# Side-chain changes in a minibinder against bacterial dihydrofolate reductase

A glutamate on a β-strand, a charged group among aromatic and aliphatic neighbours, was the most distinctive residue of this site on bacterial dihydrofolate reductase.

Target sequence: MSGVGTGKVVVNRAMSLDGFIAGPDHAMGWIAEHLTADVFPEVMAATGAMLVGRGTYEVAKRMSADDTGYDGGPQFVLTHEPPAEPDPTVTFLTCGIEEAVATARAAAGGKDLEVLGADVAAQCLRHGLVDEVLVYVLPVLLGDGVRFSPPGLGRVDLEPIGNTRSGAVTMLRFRVRKQARPAH

Starting minibinder, 94 residues: GRQRTREFAAELFDGPFEKLIAKNREPLGIDEEDIPRIRENLRRDLQDFADRYIDEYPEELAGLSAEDTARIIVNDYFKLMSSIFSYMYLANVQ

Predicted structure:
């Protein structure tokens, strides 16, 4: 099969119509009011590894041991300051974002690398490392909260490659276009 | 049949729903006033899920009573929803 190789680097987010991924104080109950069982299975099946930031790791640690409903494969945690005690459930990376993505992508077994957490995703977007963006748009104007697009990202052009609807959720999938070099 | 399976699924809903909310309430910032709306969404969605499950997995369900079929469907539904809630939480976290 020609072209079979490393899967895509993807960023997936639930988002209000007006561009927020969480309310003030990171409230996400409004997301649960609209999610349905058929929104996510394709992404779950396509994911072979996860790259997260320290904040996402700390949040995941507070989840119980039997909160294992989502298995995205090996988890890589990008941080400059790994904890002193090892955690056998993850791999800590202290390298730069490009090396971190290459390492985590290699572990995905030909499936996609999912990038979780706002800071790591922002680094991936700024460095042109994201192949696809998928947003689950909910029928809510939230008015305030945490924006999907990081501050200072600049313009990133997208090619629409899919749209579907499940109940009240509109799924939009985009390929991230490679930035054209300046003419000269 | 299908109608009996859907009725049993509705009867089995509350226990797993309460567990799902208890697990995710604090991480997702779910207030008491959110819970009735989440309940109604998932109650409706379970019915749709059951219809699709019956249509898609006839061989896995062959020979089962409506009650046993409903148990399988409800179990798979809430396992999947737990995964979805965990994913949405982790994806949207700073």
């Amino acid at each position: 099969m020609s072209g079979v190789g490393t899967g895509k680097v993807v960023v997936n987010r639930a988002m209000s119509l007006d561009g927020f991924i969480a309310g003030p104080d990171h409230a996400m109950g409004w997301i649960a009011e609209h999610l349905t069982a058929d929104v996510f299975p394709e992404v779950m099946a396509a994911t072979g590894a996860m790259l997260v930031g320290r904040g996402t790791y700390e949040v995941a640690k507070r989840m119980s041991a039997d909160d294992t409903g989502y298995d995205g494969g090996p988890q890589f945690v990008l941080t400059h300051e790994p904890p002193a005690e090892p955690d056998p459930t993850v791999t800590f990376l202290t390298c730069g974002i490009e090396e971190a993505v290459a390492t985590a992508r290699a572990a995905a077994g030909g499936k996609d690398l999912e990038v979780l957490g706002a800071d790591v995703a922002a680094q991936c977007l700024r460095h042109g490392l994201v192949d696809e963006v998928l947003v689950y748009v909910l029928p809510v104007l939230l008015g305030d909260g945490v924006r999907f697009s990081p501050p200072g990202l600049g313009r990133v052009d997208l090619e629409p490659i899919g749209n579907t609807r499940s109940g009240a959720v509109t799924m939009l999938r985009f390929r991230v276009r490679k930035q054209a070099r300046p003419a000269h | 049949g299908r109608q009996r399976t859907r009725e049993f699924a509705a009867e089995l809903f509350d226990g797993p729903f309460e567990k799902l909310i208890a697990k995710n309430r604090e991480p997702l910032g779910i207030d008491e006033e959110d819970i009735p709306r989440i309940r109604e969404n998932l109650r409706r969605d379970l019915q749709d899920f059951a219809d699709r499950y019956i249509d898609e997995y006839p061989e896995e369900l062959a020979g089962l009573s409506a009650e046993d079929t409903a148990r399988i469907i409800v179990n798979d539904y809430f396992k999947l929803m737990s995964s979805i809630f965990s994913y949405m939480y982790l994806a949207n976290v700073q």

All structures and outcomes here were computed by a predictive model, and none was confirmed by experiment.

That glutamate, the target's Glu114, formed a hydrogen bond with Tyr87 in the binder's third helix. The binder's second helix ran along target residues Ala32 to Asp38. Each trial mutated the best binder so far, called the baseline.

## Trial 1: Gly29Gln and Leu90Val

The binder's loop residue Gly29 grazed target Ala27 and Gly29, while Leu90, in helix 3, rested on target Thr56, Val59, Ala60 and Met63. Predicted binding was about the same. Gln29 settled against Ala27, and Val90 traded Val59 and Met63 for target Leu116 and a backbone hydrogen bond to Thr56, perhaps an even exchange.

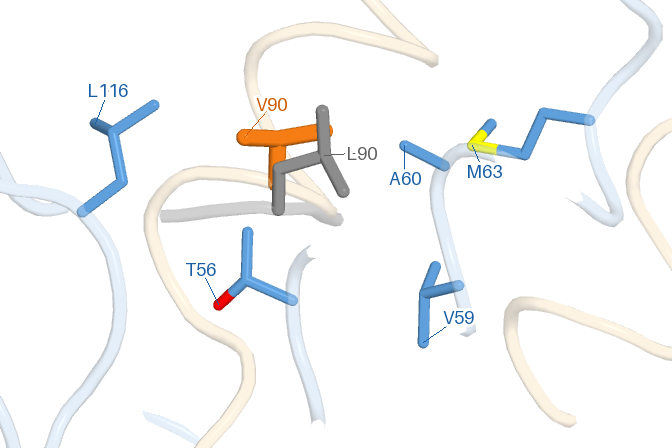
Leu90Val, with the old side chain gray, the new one orange, and target Thr56, Val59, Ala60, Met63 and Leu116 blue. Each close-up shows one of several predicted models, with close polar atoms joined by dashes; the text follows the consensus of the predictions, so the two can differ.

## Trial 2: Lys23Leu, Asp45Leu, Leu90Ile and Val93Met

Leu90 was changed along with Lys23 in helix 1, salt-bridged to target Asp67; Asp45 in helix 2, hydrogen-bonded to the target's Ala37 backbone; and Val93 in the tail, against target Gly55, Thr56 and Val59. The variant was about as likely to bind, by the model. Both polar links disappeared and Met93 sat loosely, but Leu45 against target Leu35 and Thr36, and a backbone bond from Ile90 to target Gly117, may have compensated.

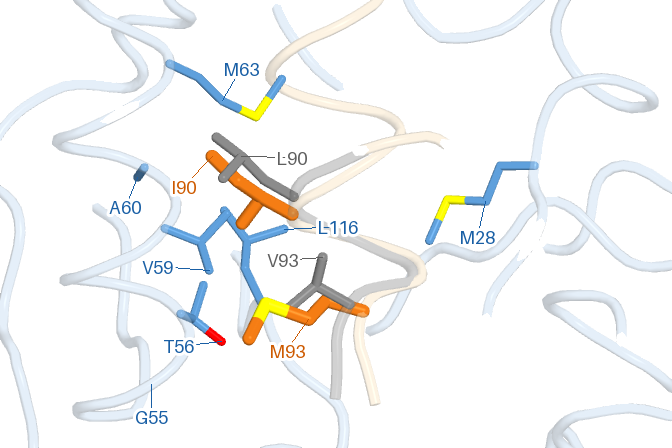
Leu90Ile and Val93Met beside target Gly55, Thr56, Val59 and Leu116.

## Trial 3: Lys23Gln and Arg52Lys

Binder Lys23 paired with target Asp67, and Arg52, in helix 2, leaned on target Asp38. Expected affinity hardly moved. Gln23 only brushed target Ser64, while Lys52 formed a salt bridge with Asp38, so one ion pair possibly made up for the other.

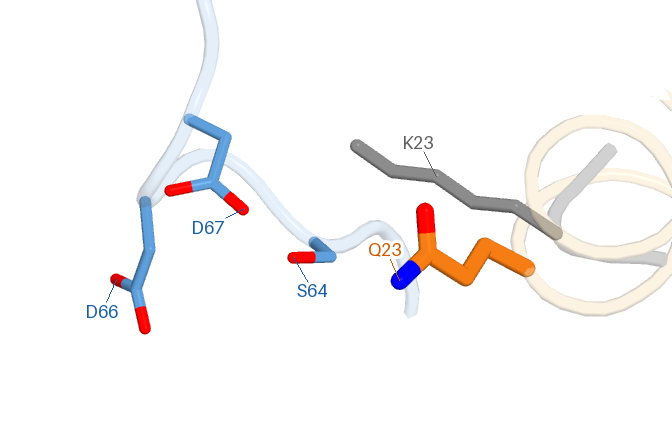
Lys23Gln near target Ser64, Asp66 and Asp67.

## Trial 4: Ile38Tyr, Ser83Asp, Ser86Asn and Gln94Ile

Ile38 in helix 2 touched target Ala32 and Glu33. In helix 3, Ser83 met target Gly69 and Ser86 hydrogen-bonded to target Asp67, while the terminal Gln94 made only glancing contacts. The variant was predicted to bind about as tightly. Tyr38 bonded to the target's Gly29 backbone and Ile94 reached its His26 and Val146, but Asp83 held little and Asn86 left Asp67 for target Met63. Gains and losses may have cancelled.

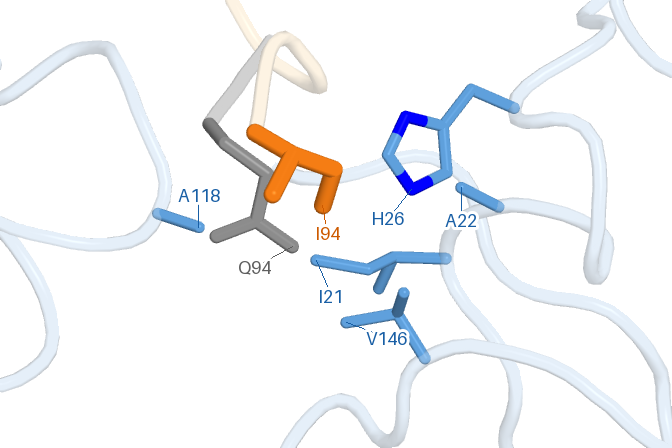
Gln94Ile near target His26, Ala118 and Val146.

## Trial 5: Ser83Ala

This mutation removed the hydroxyl from binder Ser83, which lay against target Gly69. Modelled binding was essentially unchanged. Ala83 merely skimmed the target's Asp67 to Tyr70 loop, suggesting that the serine had contributed little.

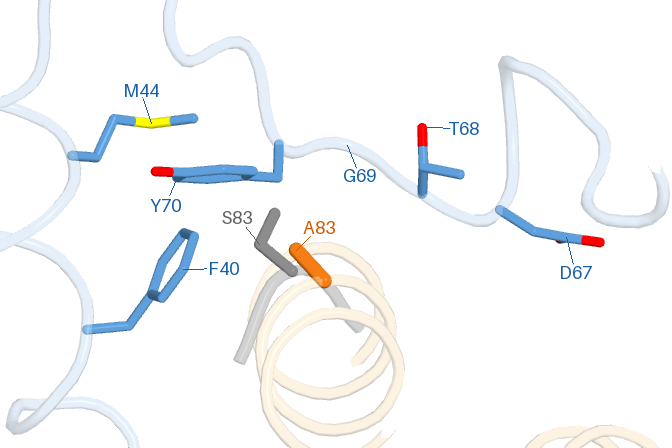
Ser83Ala beside target Asp67, Thr68, Gly69 and Tyr70.

## Trial 6: Arg4Glu

The charge was reversed at Arg4, a helix 1 residue with no lasting target contact. The result was expected to be neither a stronger nor a weaker binder. Glu4 also made no steady contact, probably lying too far away for its charge to matter.

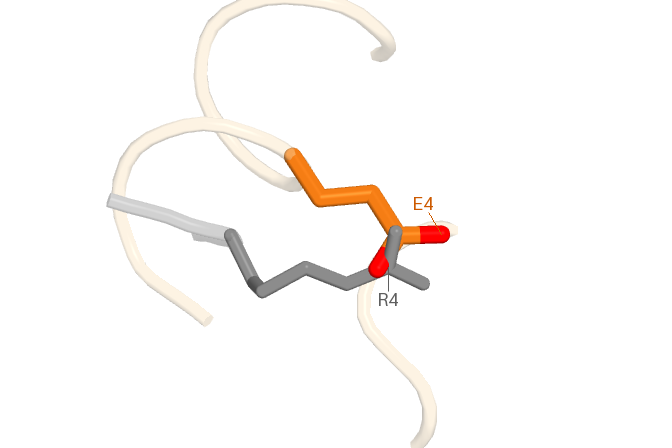
Arg4Glu, with no target residue close enough to be drawn.

## Trial 7: Asp45Ile, Arg52Lys, Leu80Phe and Ile84Asn

Binder Asp45 and Arg52 lined target Thr36 to Asp38. In helix 3, Leu80 touched target Ala37 and Met44, and Ile84 touched target Leu35 and Phe40. This combination was predicted to bind more weakly. Asn84 lost Leu35, Ile45 lost the backbone hydrogen bond, and although Phe80 kept Ala37, binder Tyr77 and Met81 came away from it. Placing polar asparagine on a hydrophobic patch was a plausible cause, though it was never tested alone.

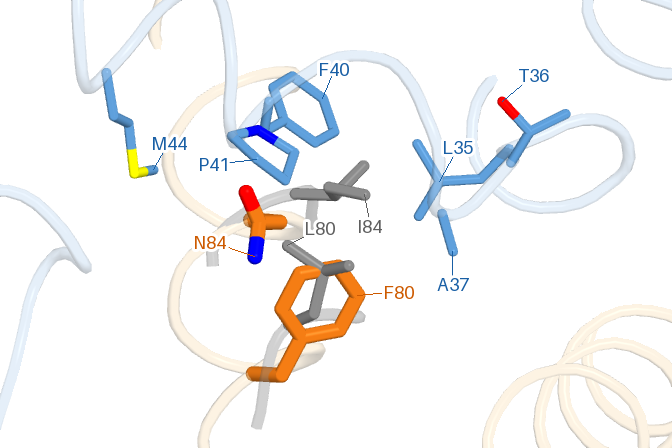
Ile84Asn and Leu80Phe with target Leu35, Ala37, Phe40, Pro41 and Met44.

## Trial 8: Ser83Met, Tyr87Phe, Val93Ile and Gln94Leu

Binder Tyr87 gave up the hydroxyl that bonded to target Glu114, alongside changes at Ser83, by target Gly69, and at the two tail residues, near target Thr56 and Ala118. By the model, binding was about equally likely. Phe87 still lay against target Phe40, Glu114 and Leu116, and Met83 extended to target Met44 and Tyr70. Either the hydrogen bond mattered little or the added packing offset its loss.

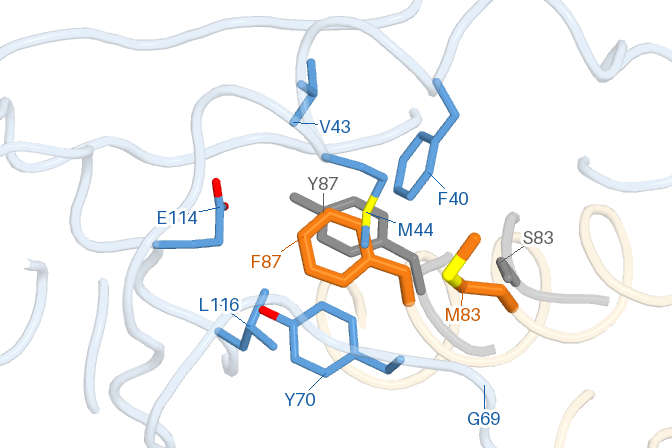
Tyr87Phe and Ser83Met among target Phe40, Met44, Tyr70 and Glu114.

## Trial 9: Ile38Val and Met88Leu

Binder Ile38 sat on target Ala32 and Glu33, and Met88, in helix 3, on target Ala14, Ile31 and Leu35. The double mutant was predicted to bind more tightly and replaced the starting design as the baseline. Val38 kept both partners, and Leu88 kept Ile31 and Leu35. The contacts did not explain the gain, although leucine, being less flexible than methionine, may cost less to hold in place.

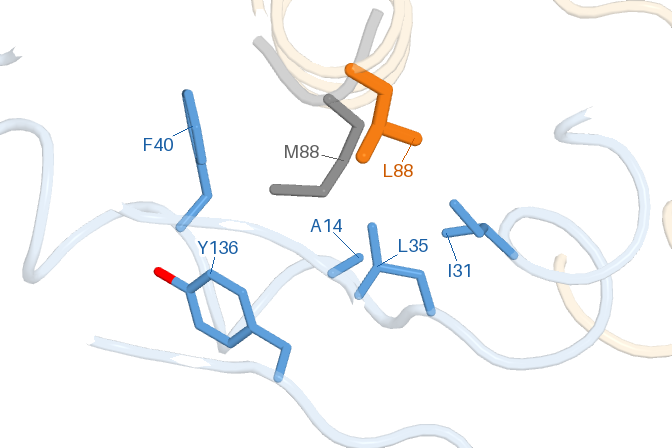
Met88Leu among target Ala14, Ile31, Leu35 and Phe40.

## Trial 10: Asp45Pro

Binder Asp45 touched target Thr36 and hydrogen-bonded to the Ala37 backbone. With proline there, the design was far less likely to bind, by the model. Pro45 made no stable contact, and binder Arg52 and Tyr77 lost target Asp38 and Ala37. Since the leucine variant had shed the same hydrogen bond without a net penalty, distortion of helix 2 by proline was the likelier cause.

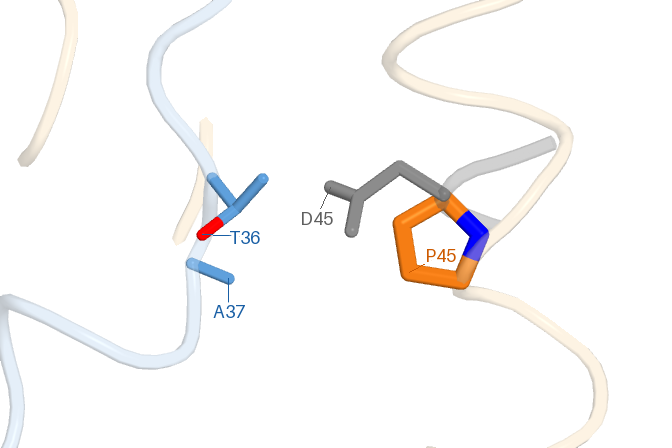
Asp45Pro beside target Thr36 and Ala37.

## Trial 11: Asp34Asn

In helix 2, binder Asp34 held its negative charge close to target Glu33. The asparagine variant was expected to be a stronger binder and became the baseline. Asn34 hydrogen-bonded to Glu33 and touched target Gly29. A neutral amide of nearly the same size had apparently turned repulsion into attraction.

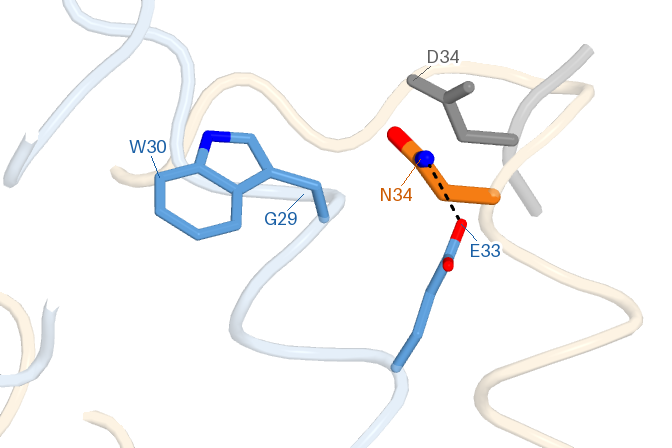
Asp34Asn with target Gly29, Trp30 and Glu33.

## Trial 12: Leu28Lys and Gln94His

Leu28, in helix 1, lay on target Met28 and made backbone hydrogen bonds with it and target Gly29, while binder Gln94 remained loosely engaged. The pair was predicted to bind more weakly. Lys28 gained a salt bridge to target Asp67 but lost the Gly29 bond, and His94 met target Thr56 and Val59. Binder Ile30 and Met81 also lost packing, which may have helped outweigh the new contacts.

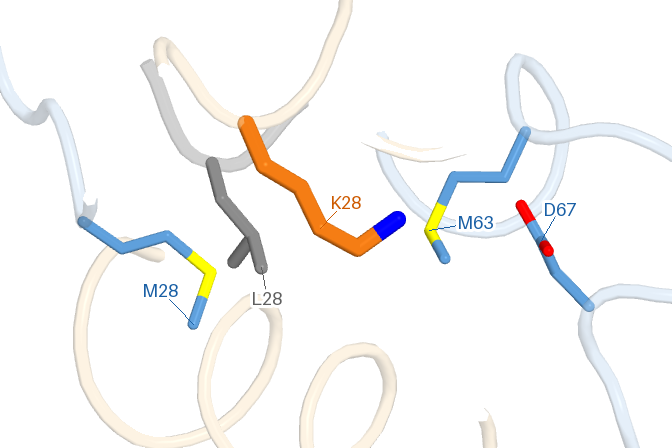
Leu28Lys near target Met28, Met63 and Asp67.

## Trial 13: Gln94Val

Binder Gln94, in light contact with target residues including His26, Ala118 and Val146, was now changed alone. The variant was less likely to bind, by the model. Val94 actually sat more firmly on those three, so its own contacts gave no explanation. Losses elsewhere, again including Ile30 on target Ala32 and Met81 on target Leu35, may have contributed.

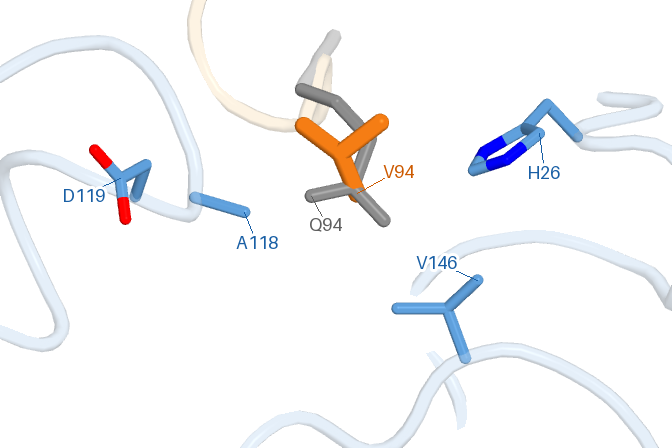
Gln94Val with target His26, Ala118, Asp119 and Val146.

## Trial 14: Glu11Gln, Val38Ile, Ser86Tyr and Ala91Ile

Glu11, in helix 1, had no steady partner, and Val38 touched target Ala32 and Glu33. In helix 3, Ser86 now rested on target Gly69, and Ala91 made a backbone hydrogen bond to target Arg13. The variant was predicted to bind more tightly, and all four mutations entered the baseline.

Tyr86 spread over target Met63, Ser64, Ala65, Thr68 and Tyr70. Ile91 kept its backbone bond and packed against target Asn12, Arg13 and Phe40. Contacts at binder positions 11 and 38 were unchanged, so the added bulk on helix 3 was the probable reason, although no mutation was isolated.

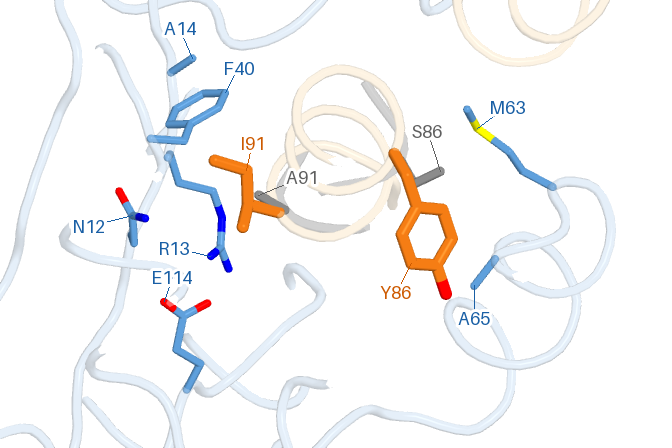
Ala91Ile and Ser86Tyr with target Asn12, Arg13, Phe40, Met63 and Ala65.

## Trial 15: Asn34Gln, Asp45Glu, Phe49His and Leu88Phe

In helix 2, Asn34 bonded to target Glu33, while Asp45 and Phe49 engaged target Ala37. Binder Leu88 nestled among target Met28, Ile31, Leu35 and Phe40. This design was expected to be a weaker binder. Gln34 preserved its hydrogen bond, but Glu45 lost Ala37 and His49 scarcely reached it. Phe88 exchanged Met28 and Phe40 for target Ala14, Val39 and Tyr136. A looser helix 2 or crowding by the new ring could have been responsible.

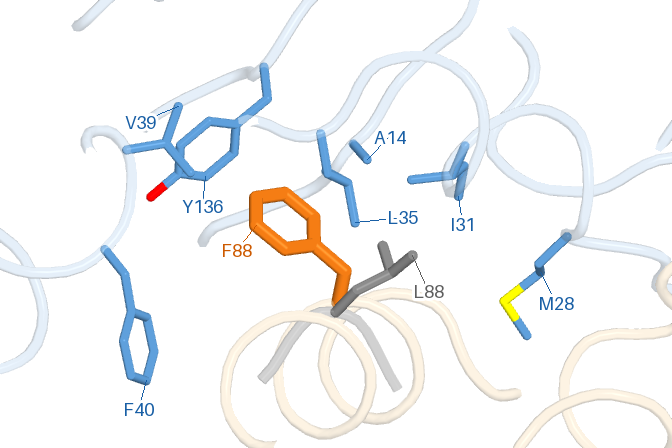
Leu88Phe among target Ala14, Ile31, Leu35, Val39 and Tyr136.

## The final design

The best design came from trial 14 and was far more likely to bind than the start, by the model. It carried Glu11Gln, Asp34Asn, Ser86Tyr, Met88Leu and Ala91Ile, with position 38 back at isoleucine, and its interface was confidently predicted.

Final sequence: GRQRTREFAAQLFDGPFEKLIAKNREPLGIDEENIPRIRENLRRDLQDFADRYIDEYPEELAGLSAEDTARIIVNDYFKLMSSIFYYLYLINVQ

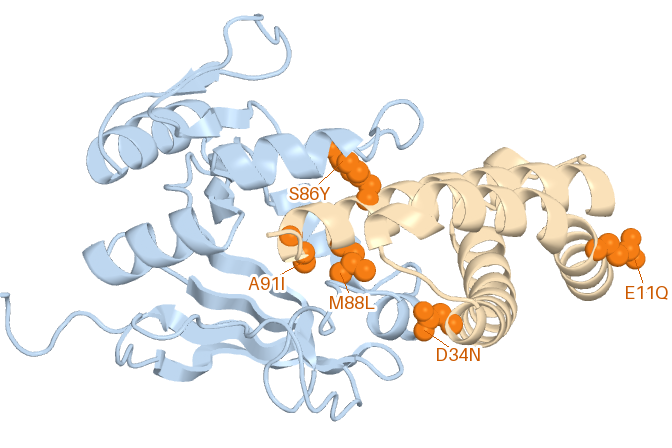
The final complex, with the target pale blue, the binder pale orange and side chains that differ from the start as orange spheres.

## What this target wants from a binder

The predictions favored a largely hydrophobic face on binder helix 3: Ile84 and Leu88 against target Leu35 and Phe40, an aromatic ring at 87 beside target Glu114, and, as part of one combined change, Tyr86 across the target's Met63 to Tyr70 loop and Ile91 against its Asn12 and Arg13. On helix 2 they favored polar partners for target Glu33, most clearly a neutral amide at 34, alongside the untested Arg37 and Asn41. Binder Leu28 and Asp45 supplied hydrogen bonds to the target's backbone.

Binder positions 4, 23, 83 and 90 tolerated the changes tried. The predictions disfavored proline at 45 above all, as well as aspartate at 34 and valine at 94. Asparagine at 84, lysine at 28 and phenylalanine at 88 were also suspect, but appeared only in combinations. Extra contacts alone did not guarantee tighter predicted binding.